The target is a CRISPR-associated protein from Bacteroidales, possibly one domain of it: MPDNHMFINLSNHPSSKWTESQIKAAEQYGEIVDMQFPNVDPAGDTTYIDDLANEYAQKVNYITNGTPSVVHIMGEMTLTFAIIIKLQKMNFNCVCSTTERIVEDLDNGEKKVLFNFVKFRNYAKM

The starting design is a 73-residue minibinder: DDEEEEDELEARRRYMQRIFEQFFQANLEYYEELYEEGEDGEEEEDFEAALARQMERLMEYLERYLREWEEEQ

Computed backbone of the complex, before any changes:
Amino acid sequence: MPDNHMFINLSNHPSSKWTESQIKAAEQYGEIVDMQFPNVDPAGDTTYIDDLANEYAQKVNYITNGTPSVVHIMGEMTLTFAIIIKLQKMNFNCVCSTTERIVEDLDNGEKKVLFNFVKFRNYAKM
Amino acid sequence: DDEEEEDELEARRRYMQRIFEQFFQANLEYYEELYEEGEDGEEEEDFEAALARQMERLMEYLERYLREWEEEQ
């Protein structure tokens, strides 16, 4: 784990629920800090989205306080896109999680779907 | 003069659309996971309708971004 580096988890999947492999992968970037992704009003327009994205980009900037950081972000699609644009202008590297979909057949004939973490993937530069 | 500006804006639009497609693909598995784990997220109509609404707002946001980008050039 790099000293004085941070891994910001801006999502509603707190790191306490991650597998060991996901935690180890995140710790390659730095110390994990969870930040809850906001609820997004479905009736909000693009101004609402942009204001909320500015707010959360500023939260990330404030918490990291100049510390080299990677930002893991996943949530409501439009807000996520907007936050990435603003974070990248602040020179943050943004990543998503990838998963492998596994389907298990249960004894009762039902199916169980599992999503296993594979890796963090860089978002393209916007 | 206006033709050159529209060529640059159109090139930027195509770039952002390609980035959007990559962004969408990266997040699609996440949204599928959420709906398959939720009680109401397994219905095809509910997922497709929710996705379509998110796509519509995302496209509107992209248009806002492109207007602002053009003004800054």

The site centres on a target helix bearing Met77, Thr78 and Phe81. Around it lie a helix with Thr46 and Asp50, strands with Thr99, Arg101 and Phe115, and the tail from Tyr123 to Met126. The binder lays two helices across this surface. None of these binders has been made or assayed, so all structures and binding effects are predictions.

## R57G

Predicted affinity is about the same with R57G. Arg57, in the binder's second helix, forms a salt bridge with target Glu76, hydrogen-bonds to the backbone of Asp41 and Gly44, and lies against Pro42, Ile49 and Thr78. Glycine only grazes Thr78, so those interactions seem to add little net benefit. The starting design stays.

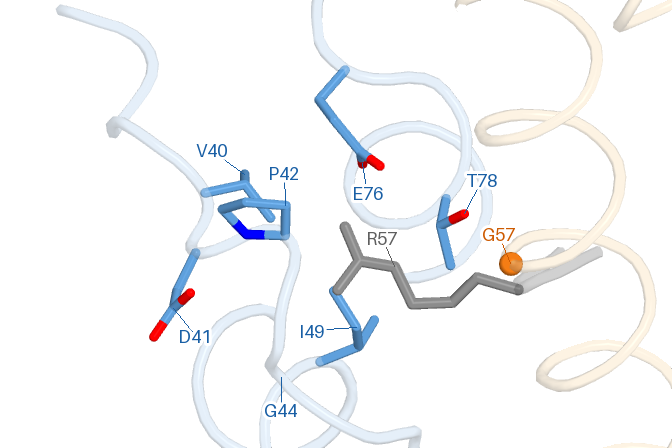
R57G near target Asp41, Gly44 and Glu76, with the old side chain gray, the new one orange and target residues blue. The close-ups each come from a single predicted structure, whose polar contacts are dashed; the text goes by what most predictions agree on, which may be fewer bonds.

## L58N

The L58N variant ranks worse. Leu58, also in the second helix, rests against target Met77, Thr78 and Phe81, while asparagine reaches only Met77. A polar amide is probably a poor substitute on this largely hydrophobic patch.

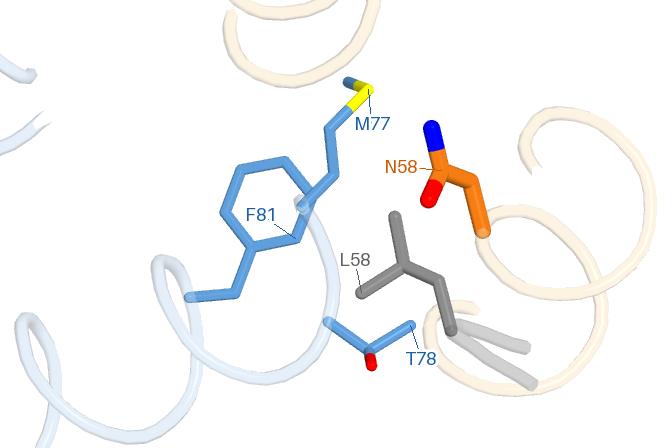
L58N with target Met77, Thr78 and Phe81.

## L58Q

With L58Q, the binder is predicted to bind far more weakly. Glutamine touches target Phe81 but gives up Met77 and Thr78, and binder Asn27 loses its hydrogen bond to target Tyr123. Both amides fall short, which suggests that the position needs a nonpolar side chain.

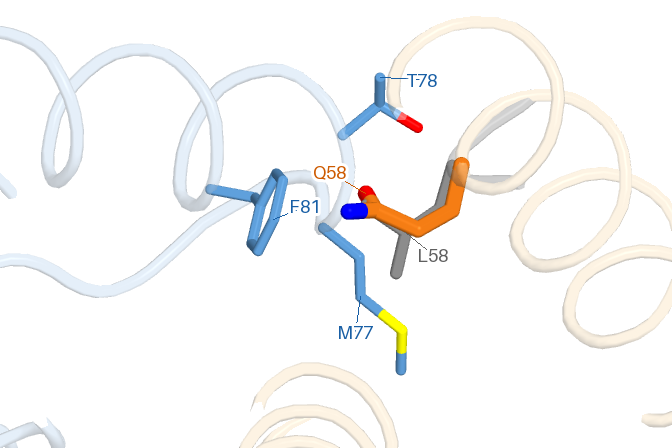
L58Q with target Met77, Thr78 and Phe81.

## F20L

F20L ranks better. In the binder's first helix, Phe20 only brushes target Phe81, whereas leucine settles against it, perhaps because it fits where the rigid ring does not. Binder Asn27 also trades its hydrogen bond to target Tyr123 for contact with Met77. This becomes the best design so far, and Leu20 is carried forward.

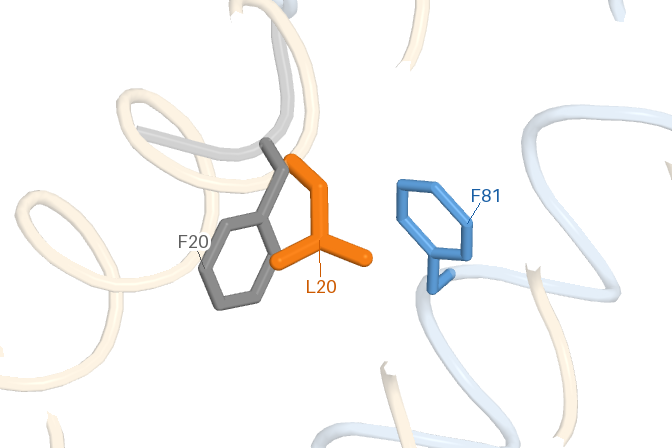
F20L beside target Phe81.

## Y15K

Y15K leaves predicted affinity essentially unchanged. Tyr15, in the first helix, hydrogen-bonds to the backbone of target Lys125, and lysine finds no lasting partner. Water may readily replace such a bond at the rim of the site. Tyrosine stays.

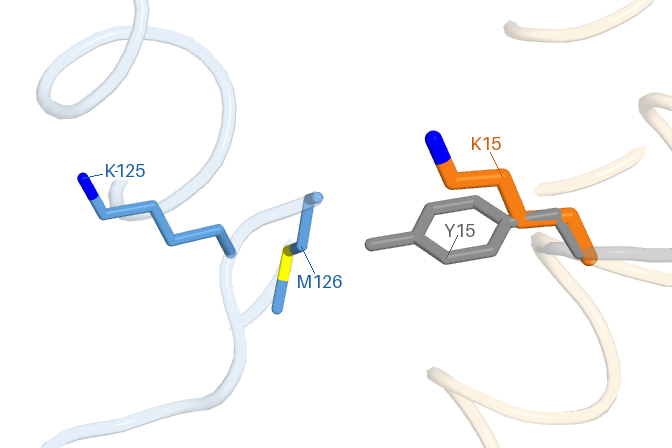
Y15K near target Lys125 and Met126.

## F24I

The F24I variant ranks level with the best design so far and is not kept. Binder Phe24 leans on target Met77, and isoleucine loses that contact. Hydrogen bonds return between binder Asn27 and target Tyr123, and between binder Tyr31 and the backbone of target Gly75, possibly offsetting the loss.

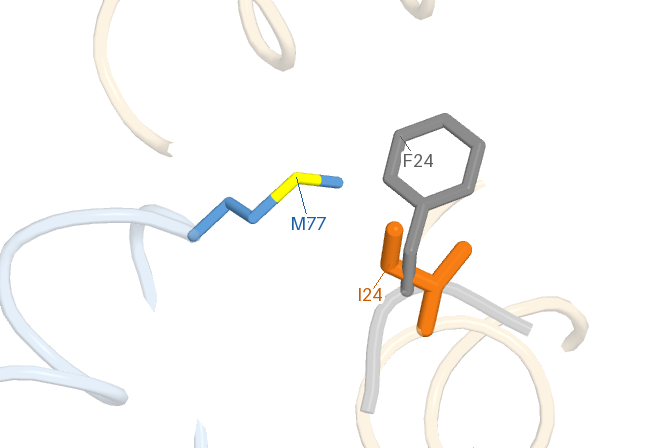
F24I beside target Met77.

## E37R

Predicted binding holds steady with E37R. Glu37, late in the first helix, only skims target His13, and arginine makes no consistent contact. The charge reversal probably has little to act on, and glutamate remains.

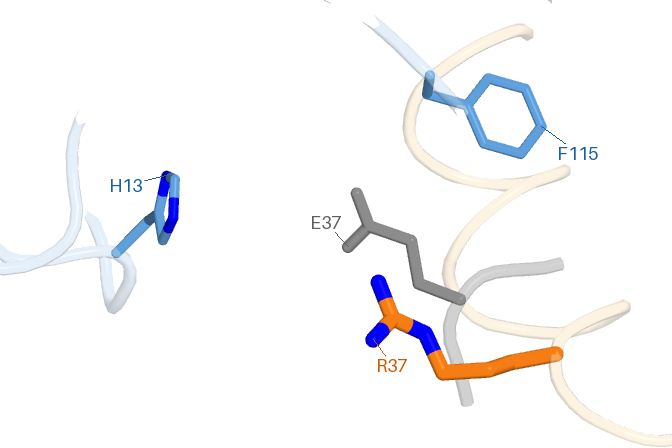
E37R near target His13 and Phe115.

## R12F

Predicted affinity is much lower with R12F. Arg12, in the first helix, hardly reaches target Met126, while phenylalanine sits against it. However, binder Met16 and Ile19 both lose Met126, and binder Tyr15 moves from target Lys125 to Ile85 and Gln88. The new contact appears to come at the expense of the existing fit around the target's tail.

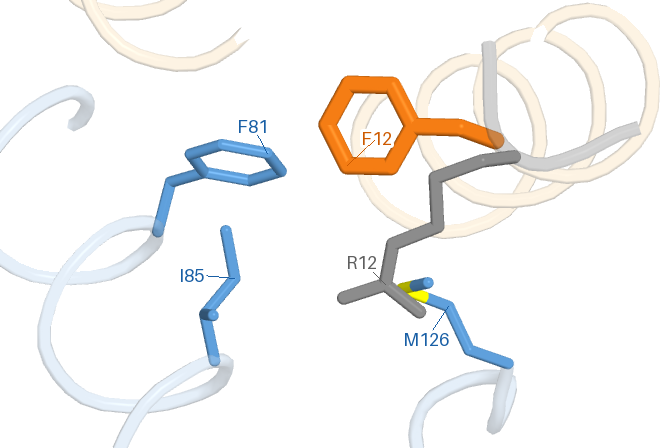
R12F with target Phe81, Ile85 and Met126, the old binder laid onto the new pose.

## F23L

F23L ranks worse. Phe23, midway along the first helix, nestles among target Met77, Thr80, Phe81 and Tyr123. Leucine keeps the others but loses Met77, and binder Met16 and Ile19 again part from target Met126. The larger ring is probably needed to fill this space and hold the helix in place.

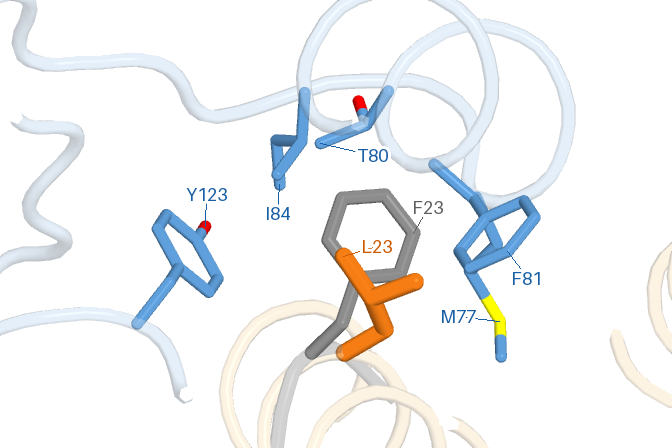
F23L among target Met77, Thr80, Phe81, Ile84 and Tyr123, the old binder laid onto the new pose.

## Y61R

The Y61R variant ranks far worse. Tyr61, in the second helix, lies among target Thr46, Ile49, Asp50, Thr78, Phe81 and Ala82, and hydrogen-bonds to Asp50. With arginine the binder cannot be placed reliably, so its contacts are unknown. A flexible, charged chain likely cannot replace a ring that fills a mostly nonpolar pocket, even with an aspartate nearby.

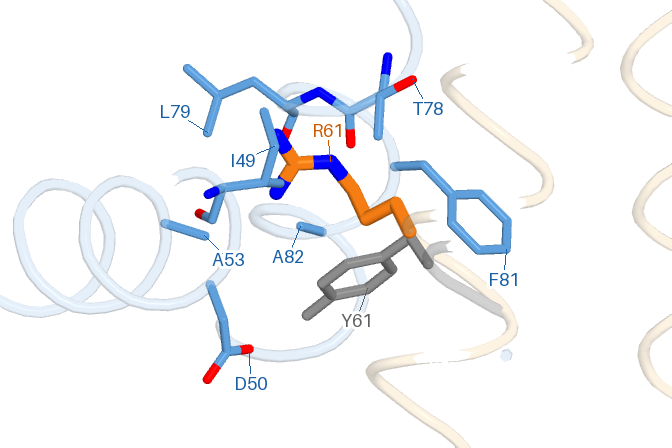
Y61R near target Ile49, Asp50, Thr78, Phe81 and Ala82, the variant laid onto the earlier design's pose.

## E33Y

E33Y makes no real difference to predicted affinity. Glu33, in the first helix, already lies against target Phe115, and tyrosine does the same. The ring finds no additional partner, and glutamate is retained.

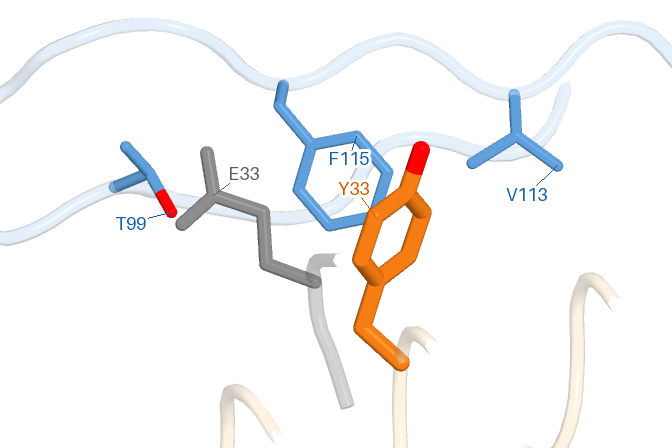
E33Y near target Thr99, Val113 and Phe115.

## R12N

R12N is predicted to bind much more weakly. Asparagine loses even the faint touch on target Met126, while binder Phe24 and Asn27 come away from target Met77 and binder Leu58 from Thr78. Arginine's own contact does not explain why both replacements cost so much. It may support the binder's helix, as it favors helices more than either substitute does.

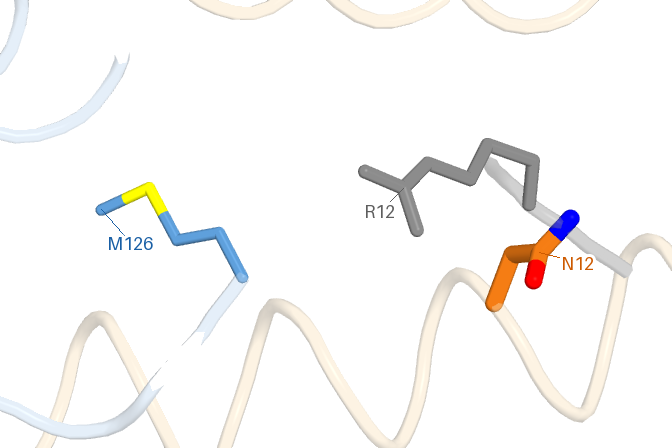
R12N near target Met126.

## R57I

With R57I, the ranking is about the same. Binder Arg57's salt bridge to target Glu76 and its backbone bonds to Asp41 and Gly44 give way to a simple contact between isoleucine and Thr78. As with glycine, the polar links appear dispensable, and the best design so far is unchanged.

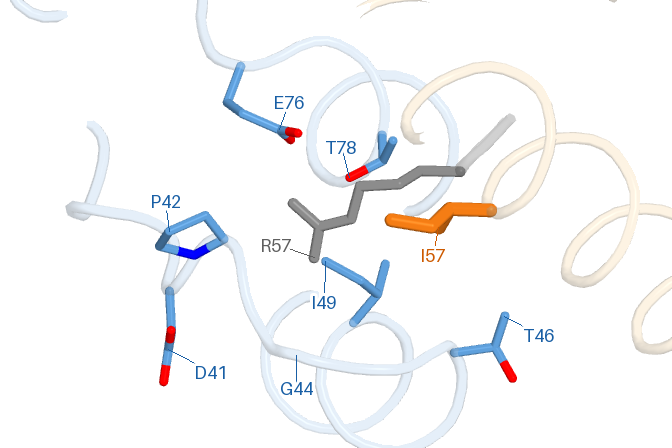
R57I near target Asp41, Gly44, Glu76 and Thr78.

## E29N

Predicted affinity is higher with E29N. Glu29, in the first helix, has no stable partner, but asparagine hydrogen-bonds to both the side chain and backbone of target Thr99 and rests against Phe115. An amide can donate as well as accept hydrogen bonds, which plausibly suits this strand.

Binder Glu32 also gains a salt bridge to target Arg101, while binder Asn27 and Tyr30 hydrogen-bond to target Tyr123 and the Asn12 backbone, respectively. The variant, carrying Leu20 and Asn29, is now the best design so far.

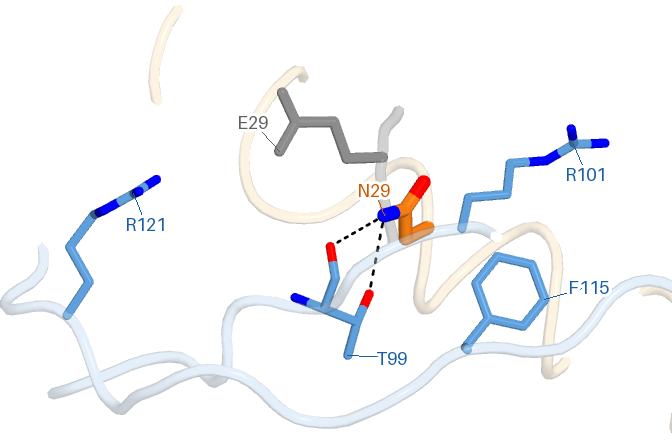
E29N with target Thr99, Arg101, Phe115 and Arg121.

## E32D

E32D lowers predicted affinity sharply. Like binder Glu32, aspartate pairs with target Arg101 and touches Phe115, so the local contacts do not explain the drop. Farther along the first helix, Tyr15, Met16 and Ile19 rearrange against the target's tail. The shorter side chain may shift the helix to reach Arg101, or aspartate may simply destabilize it.

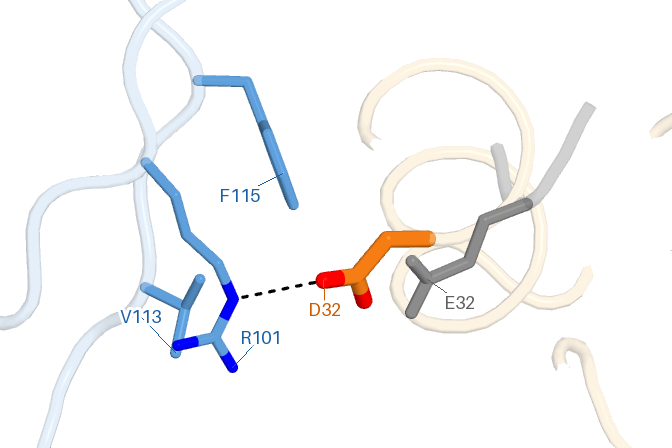
E32D with target Arg101, Val113 and Phe115.

## E60A

The E60A variant ranks no differently and is not adopted. At this second-helix position, glutamate and alanine both make only glancing contact with target Thr46, so the carboxylate seems to contribute little.

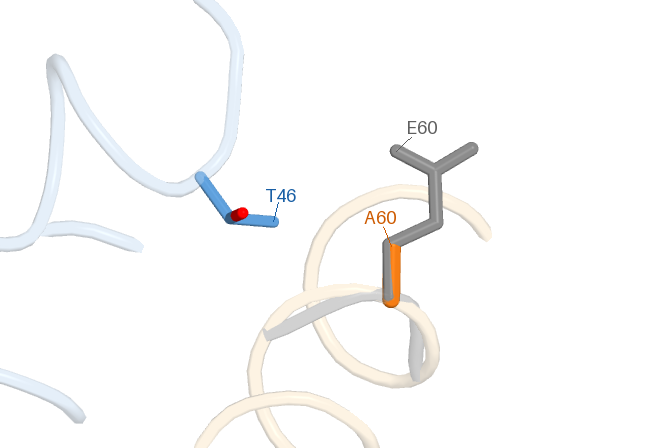
E60A near target Thr46.

## E33Q

With E33Q, predicted binding is much as before. Binder Glu33 now touches target His13 as well as Phe115, and glutamine keeps both. Together with the tyrosine result, this suggests that the charge is unimportant here. The mutation is not carried forward.

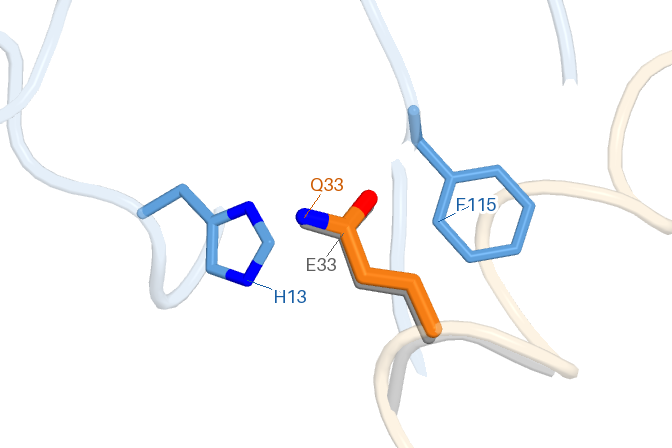
E33Q with target His13 and Phe115.

## R57H

R57H leaves the ranking about where it was. In the best design so far, binder Arg57 touches target Pro42 and hydrogen-bonds to the Gly44 backbone. Histidine is only loosely in reach of Pro42 and Thr78. The position again looks tolerant, and arginine stays.

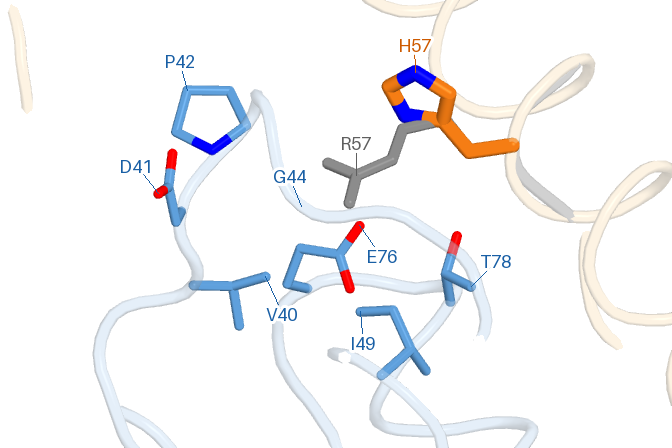
R57H near target Pro42, Gly44 and Thr78.

## The final design

The best design overall carries F20L and E29N: DDEEEEDELEARRRYMQRILEQFFQANLNYYEELYEEGEDGEEEEDFEAALARQMERLMEYLERYLREWEEEQ

It ranks far better than the starting design, and its interface is predicted with confidence.

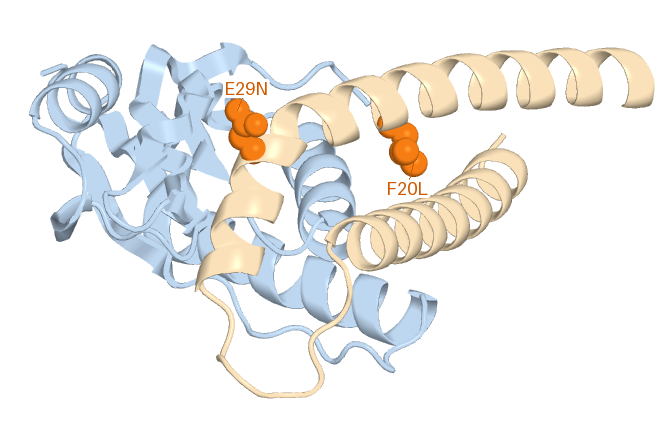
The final complex, with the target pale blue, the binder pale orange and the side chains changed by F20L and E29N as orange spheres.

## What this target wants

The predictions favor a hydrophobic core over target Met77, Thr78 and Phe81. On the binder, that means a large ring at Phe23, nonpolar leucines at positions 20 and 58, and Tyr61, whose ring fills the neighboring pocket while its hydroxyl reaches target Asp50.

At the target's strands, they favor polar side chains of the right reach: binder Asn29 to hydrogen-bond with target Thr99, and the full length of binder Glu32 opposite target Arg101. Binder Arg12 is also worth keeping, although it makes almost no contact.

The changes to avoid in the binder are amides at 58, arginine at 61, leucine at 23, aspartate at 32, and phenylalanine or asparagine at 12. Binder positions 15, 24, 33, 37, 57 and 60 tolerate the substitutions tried, with no predicted gain. Contacts alone are an incomplete guide here, since a well-connected residue such as binder Arg57 can be replaced at no apparent cost.